Mutations at the interface of a minibinder with a pleckstrin homology domain protein

A protein surface that mixes hydrophobic and charged side chains poses a chemical problem: a binder must cover the former without leaving the latter stripped of water and unpaired. The target here is pleckstrin homology domain-containing family J member 1 from Branchiostoma, approached by the second and third helices of a 93-residue minibinder. All structures and binding effects described here are computed, not measured.

Target sequence: MRYSEKELLSLALQTPDREGKILHRMSGTKARLEGYKDRLIRLKANFLFLFKTNEQGQILEPVGAVLLERCKIQPEPKADKANVFSIALQDDPECKYYFACRSFEECTDWLTALRNASYENMRSNIMLLQSKLSRHTGQQRLQHSHIPAAGQ

Starting binder: DDEDEAFIARAQLIIERLQETLDRLRAGDPIPREELEELLAYAKDFLLASIERAAEILENSSDPERREAAERLVELASQALDLMEEIIDANDQ

Co-folded model of the target and the binder:
Amino acid sequence: MRYSEKELLSLALQTPDREGKILHRMSGTKARLEGYKDRLIRLKANFLFLFKTNEQGQILEPVGAVLLERCKIQPEPKADKANVFSIALQDDPECKYYFACRSFEECTDWLTALRNASYENMRSNIMLLQSKLSRHTGQQRLQHSHIPAAGQ
Amino acid sequence: DDEDEAFIARAQLIIERLQETLDRLRAGDPIPREELEELLAYAKDFLLASIERAAEILENSSDPERREAAERLVELASQALDLMEEIIDANDQ
């Protein structure tokens, strides 16, 4: 399913399935030296959206979106911080997103939610299609109407 | 349509394999982790393709035969997803 930039922004601003503050960095030497940054992340459908926030917690600007369909989501027990998980894109395996949680439980909860996102999204899409099919059934009922012959 | 029928036939085969795997898990038969992961990954990729095809048909076609194929695909996709979730639940013990 393809989304325009405008559609992605609209989706990112809807009520999320899960959100939270987290520390984030990308892979690579420059990113490792700069360290983790505070981000607000939002899980919506099969996307994880990242936002910069001000000191009051208000969203300043979007900084990224990750499609969760062809990616590998793993804990990183030997990372540079405790309670880290990563998302690696199968299409660009050198591109890894690192997220540092405040506790093991928070890390586990995010891992579970992110791994399940594609199953939940598939269920929602199936339900949407079932709804579209049900609305169409009423139109087909009129095609079975029989117009009786007048005579014998 | 030949391509629609190929999707339906593949969906039926995948459901059969998923049901066999669930039956093995419920009987207490050990299943190698690699075998289970391969089946679930294959089934997931096919489910994504099936949902996309059904959505494309319903968005772009008024042909009753194609729309009937889409309805069949949605039904099979729902069954497959149910089986996959049951397999995950049965294996997560």

The first design changes Leu58 to Tyr, Leu81 to Glu and Met84 to Leu. Originally, Leu58 touches target Leu133, Met84 touches target Tyr119, and Leu81 lies among target Tyr119, Met122, Arg123 and Ile126. Following these mutations, predicted binding is greatly reduced. No reliable pose emerges; burying a charge at position 81 is a plausible but unisolated cause.

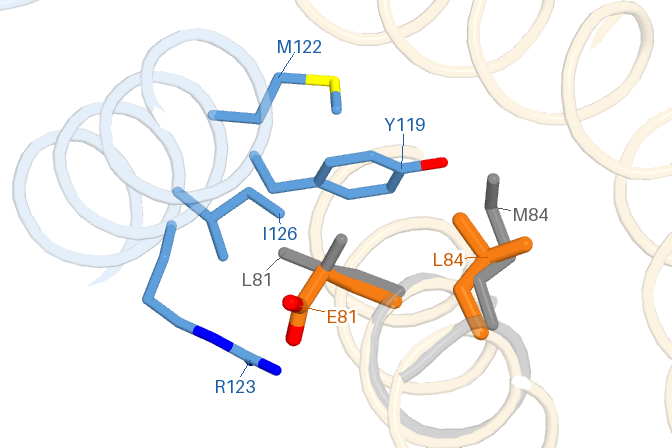
Leu81 to Glu and Met84 to Leu, overlaid on the earlier pose, with old side chains gray, new ones orange and target Tyr119, Met122, Arg123 and Ile126 blue. Only one of the repeated predictions is pictured each time, with dashes for its possible hydrogen bonds; some don't hold up in repeat predictions, and the text doesn't count them.

Again from the start, Lys44 to Ser, Leu48 to Ile and Asp82 to Glu alter, respectively, a hydrogen bond to target Ser118, packing against target Glu69 and Met122, and a salt bridge to target Arg123. The predicted effect is much weaker binding. Without a trustworthy pose, the cause remains open.

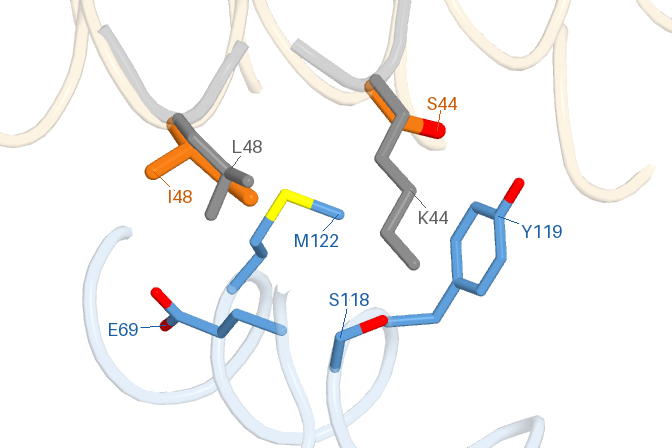
Lys44 to Ser and Leu48 to Ile, overlaid on the earlier pose near target Glu69, Ser118 and Met122.

Lys44 to Glu, alone, reverses the charge of a helix 2 residue that contacts target Ser118 and Met122. Predicted affinity improves, and this becomes the running best. In a shifted pose, Glu44 pairs with target Arg115 and hydrogen-bonds to target Tyr119, while binder Glu37 reaches target Arg115 and Pro75. An acid probably suits the arginine's surroundings better than lysine does.

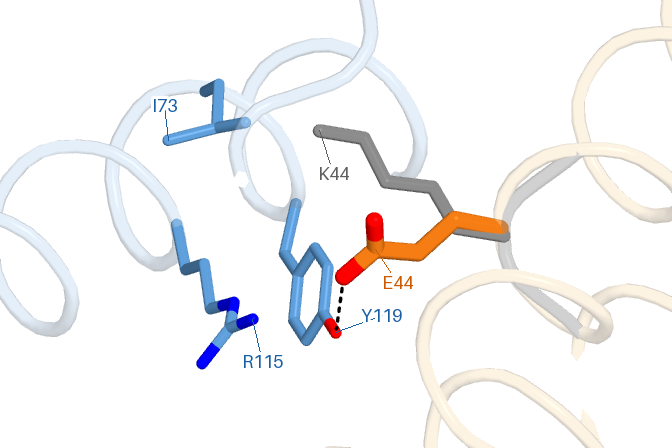
Lys44 to Glu near target Arg115 and Tyr119, with the old binder overlaid on the new pose.

Leu47 to Ile and Val74 to Asp replace residues that rest, respectively, on target Met122 and on target Leu129, Gln130 and Leu133. In this variant, the modelled interaction is strongly disfavoured. The binder docks differently, with Ile47 grazing target Leu129 and Asp74 hydrogen-bonding to target His136. The valine's largely hydrophobic site may reject a carboxylate, though either mutation could contribute.

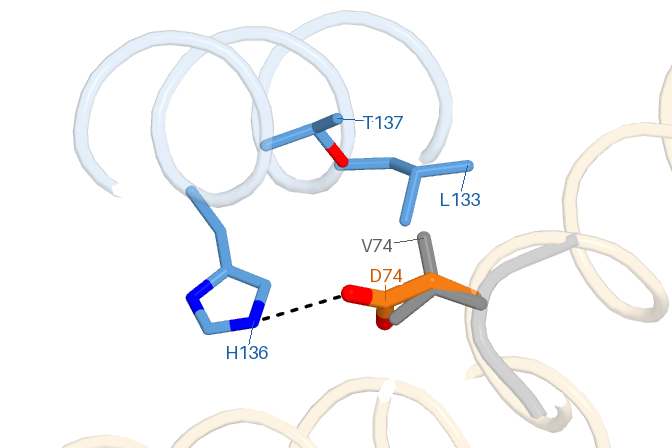
Val74 to Asp near target Leu133 and His136, with the old binder overlaid on the new pose.

Leu48 to Gln is paired with Met84 to Leu. In the running best, Leu48 touches target Arg70 and Met122, and Met84 touches target Tyr119. Following these mutations, computed binding is enhanced, and both are kept. Gln48 retains the Arg70 contact and Leu84 the Tyr119 contact. An amide may suit the polar edge of the site, but the credit cannot be divided.

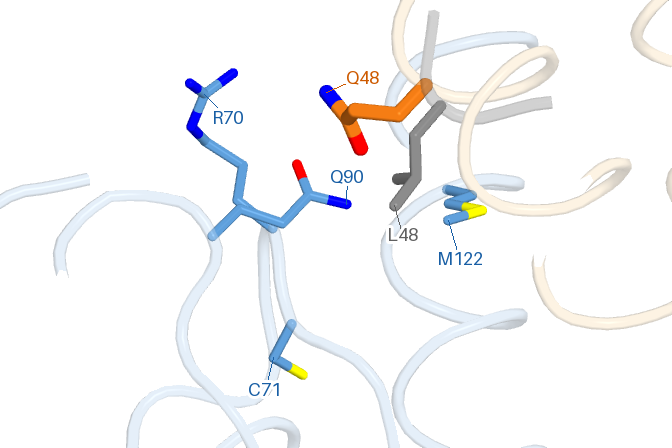
Leu48 to Gln near target Arg70, Gln90 and Met122.

Glu52 to Thr, Arg67 to Ser and Leu84 to Val affect a salt bridge to target Arg70, a hydrogen bond to target His136 and contact with target Tyr119, in that order. The expected effect is weaker binding. Thr52 and Ser67 scarcely reach their partners, although Val84 still meets the tyrosine. The shorter side chains together may cover too little surface.

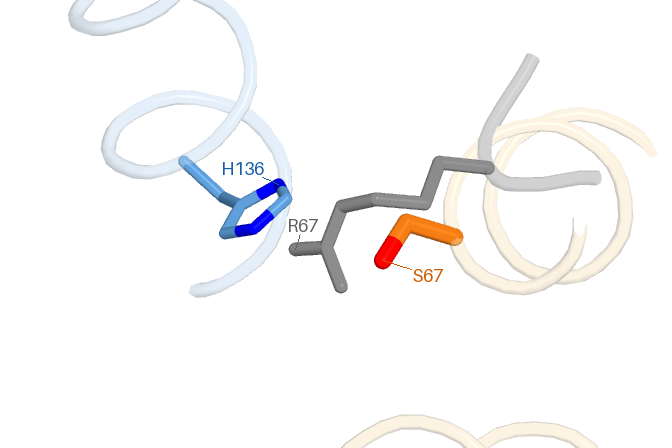
Arg67 to Ser beside target His136.

Leu81 to Tyr enlarges the helix 3 residue seated among target Tyr119, Met122, Arg123 and Ile126. Predicted affinity is reduced. Tyr81 keeps these neighbours and hydrogen-bonds to the backbone of target Tyr119, but the pose shifts and binder Glu37 loses target Arg115 and Pro75. The ring seems too bulky to fit without displacing the binder.

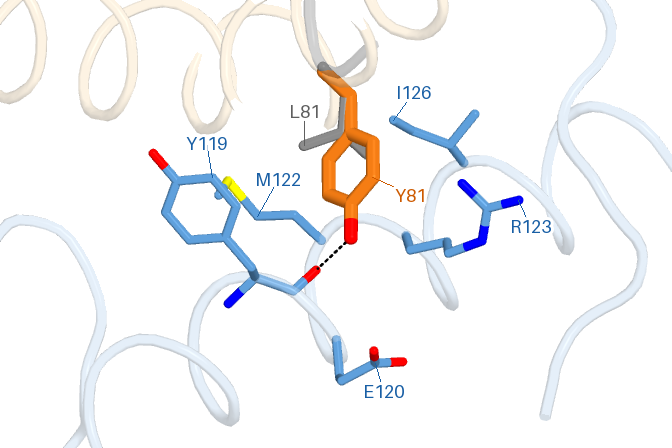
Leu81 to Tyr among target Tyr119, Met122, Arg123 and Ile126, with the old binder overlaid on the new pose.

Glu52 to Gln, Glu71 to Leu and Ser78 to Asn change residues that respectively pair with target Arg70, touch target Leu133 and hydrogen-bond to target Arg123. The modelled interaction is essentially unaffected, so the running best stands. The salt bridge disappears, Leu71 adds target Gln130, and Asn78 preserves the hydrogen bond. Either the bridge matters little or new packing offsets its loss.

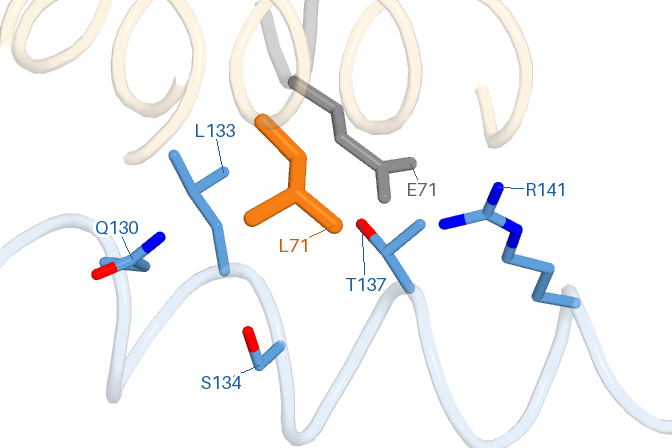
Glu71 to Leu near target Gln130, Leu133 and Thr137.

Arg67 to Trp and Ser78 to Ala replace the hydrogen-bond partners of target His136 and Arg123. Following these mutations, predicted binding is about the same, and neither is kept. Both bonds vanish, while Trp67 lies against target Leu133 and His136, suggesting that these polar contacts are replaceable.

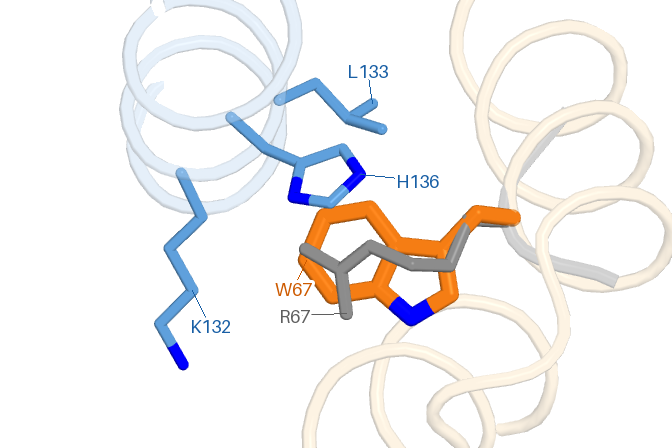
Arg67 to Trp near target Lys132, Leu133 and His136.

Glu44 to Met, Pro64 to Gln and Leu84 to Phe come together. Glu44 and Leu84 both contact target Tyr119, whereas Pro64 has no consistent partner. The computed effect is much weaker binding. Phe84 stays on the tyrosine and Gln64 remains unengaged, but Met44 moves to target Met122. Losing the acid and its hydrogen bond may explain part of the decline.

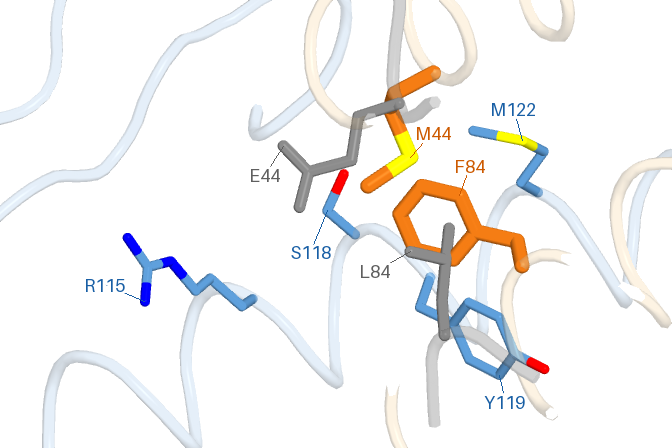
Glu44 to Met and Leu84 to Phe near target Arg115, Tyr119 and Met122.

Glu52 to Tyr and Glu71 to Val remove acids that respectively pair with target Arg70 and touch target Leu133. Computed affinity is reduced. Val71 keeps its contact, while Tyr52 finds no lasting partner. The broken bridge is an incomplete explanation, since the Gln52 design tolerates the same loss.

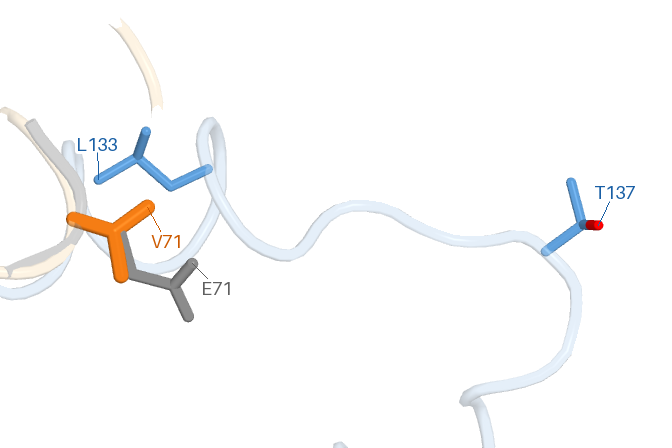
Glu71 to Val near target Leu133 and Thr137.

Glu37 to Trp replaces the helix 2 acid that touches target Pro75 and pairs with target Arg115. In this variant, the predicted interaction is strongly disfavoured. The pose shifts, Trp37 settles against target Ser118, Tyr119 and Met122, and binder Arg67 leaves target His136. Lost charge pairing and added bulk probably both contribute.

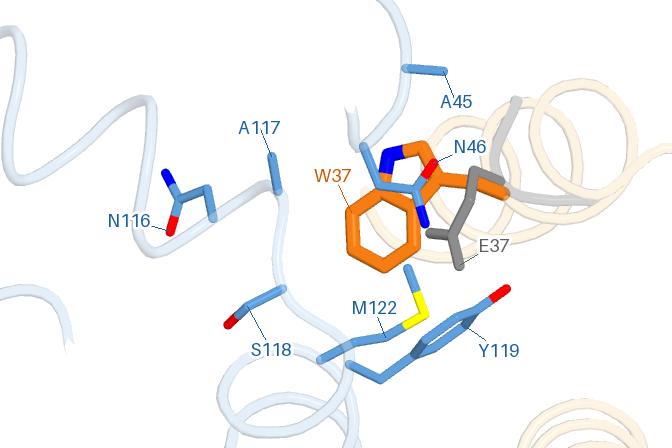
Glu37 to Trp near target Ser118, Tyr119 and Met122, with the old binder overlaid on the new pose.

Leu58 to Trp enlarges a helix 2 residue resting on target Leu133. Following this mutation, modelled binding is essentially unaltered, and leucine stays. Trp58 spans target Lys132, Leu133 and His136, but binder Val74 loses target Leu133, so the ring may mostly redistribute packing.

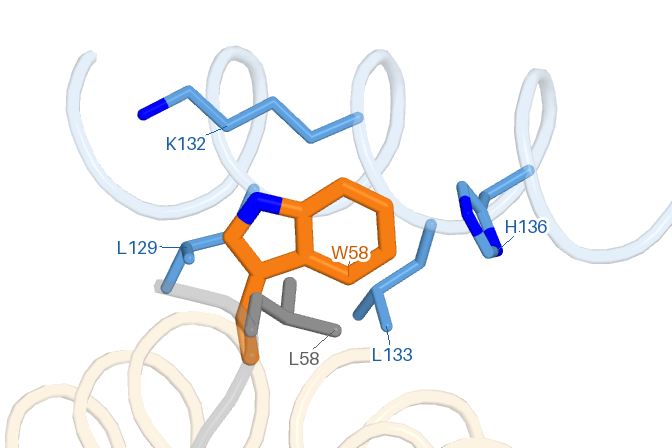
Leu58 to Trp near target Lys132, Leu133 and His136.

Ala55 to Arg, Glu85 to Pro and Asp92 to Asn are combined. Ala55 grazes target Leu129, Glu85 touches target Tyr119 and pairs with target Arg123, and Asp92 sits near the like charge of target Asp109. The predicted effect is stronger binding, and all three are kept. Asn92 hydrogen-bonds to target Thr112, Pro85 retains only the tyrosine contact, and Arg55 merely brushes the target. Relief of charge repulsion may outweigh the salt bridges lost at binder positions 85 and 52, though no mutation is isolated.

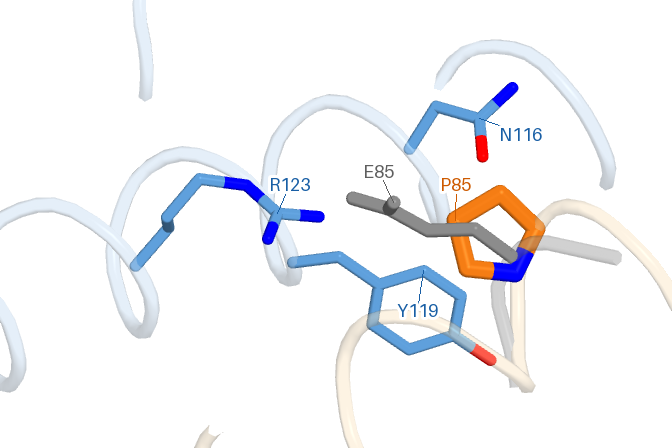
Glu85 to Pro near target Asn116, Tyr119 and Arg123.

Arg33 to Glu and Glu71 to Gln alter a residue skimming target Pro75 and Phe104 and another touching target Leu133. Predicted affinity is greatly reduced. The binder adopts a different pose, with Glu33 unengaged and Gln71 against target Arg70 and Met122. The modest original contacts do not explain so large a loss.

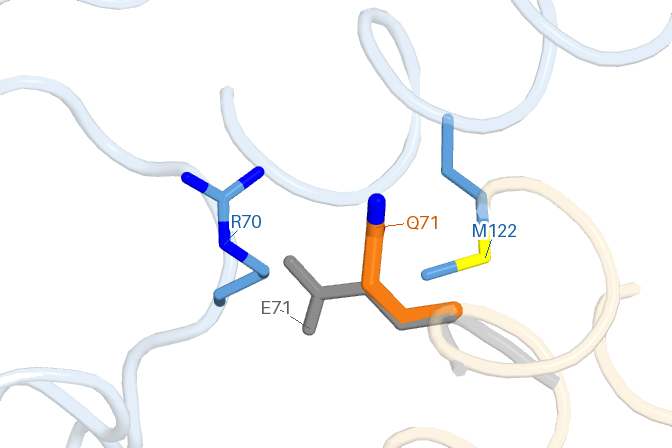
Glu71 to Gln near target Arg70 and Met122, with the old binder overlaid on the new pose.

The best design overall carries Lys44 to Glu, Leu48 to Gln, Ala55 to Arg, Met84 to Leu, Glu85 to Pro and Asp92 to Asn. Its interface is confidently modelled, and it is predicted to bind far better than the start.

Final binder: DDEDEAFIARAQLIIERLQETLDRLRAGDPIPREELEELLAYAEDFLQASIERAREILENSSDPERREAAERLVELASQALDLLPEIIDANNQ

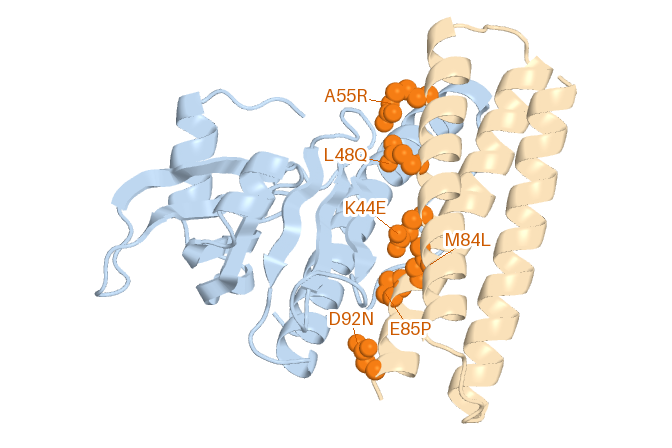
The final complex, with the target pale blue, the binder pale orange and side chains that differ from the start as orange spheres.

The predictions favour a hydrophobic strip of binder Leu47, Ile51, Leu58, Val74, Leu81, Leu84 and Ile88 along target Tyr119, Met122, Ile126, Leu129 and Leu133. Beside it, they favour acids at binder positions 37 and 44, facing target Arg115 and Tyr119, while binder Asp45 and Asp82 pair with target Lys72 and Arg123. Neutral amides at binder positions 48 and 92 also appear suitable, though only tested in combination, and positions 58 and 67 can accommodate tryptophan. The predictions argue against lysine at binder position 44, tryptophan at 37 and tyrosine at 81 and, less certainly, against acids within the hydrophobic strip at 74 and 81.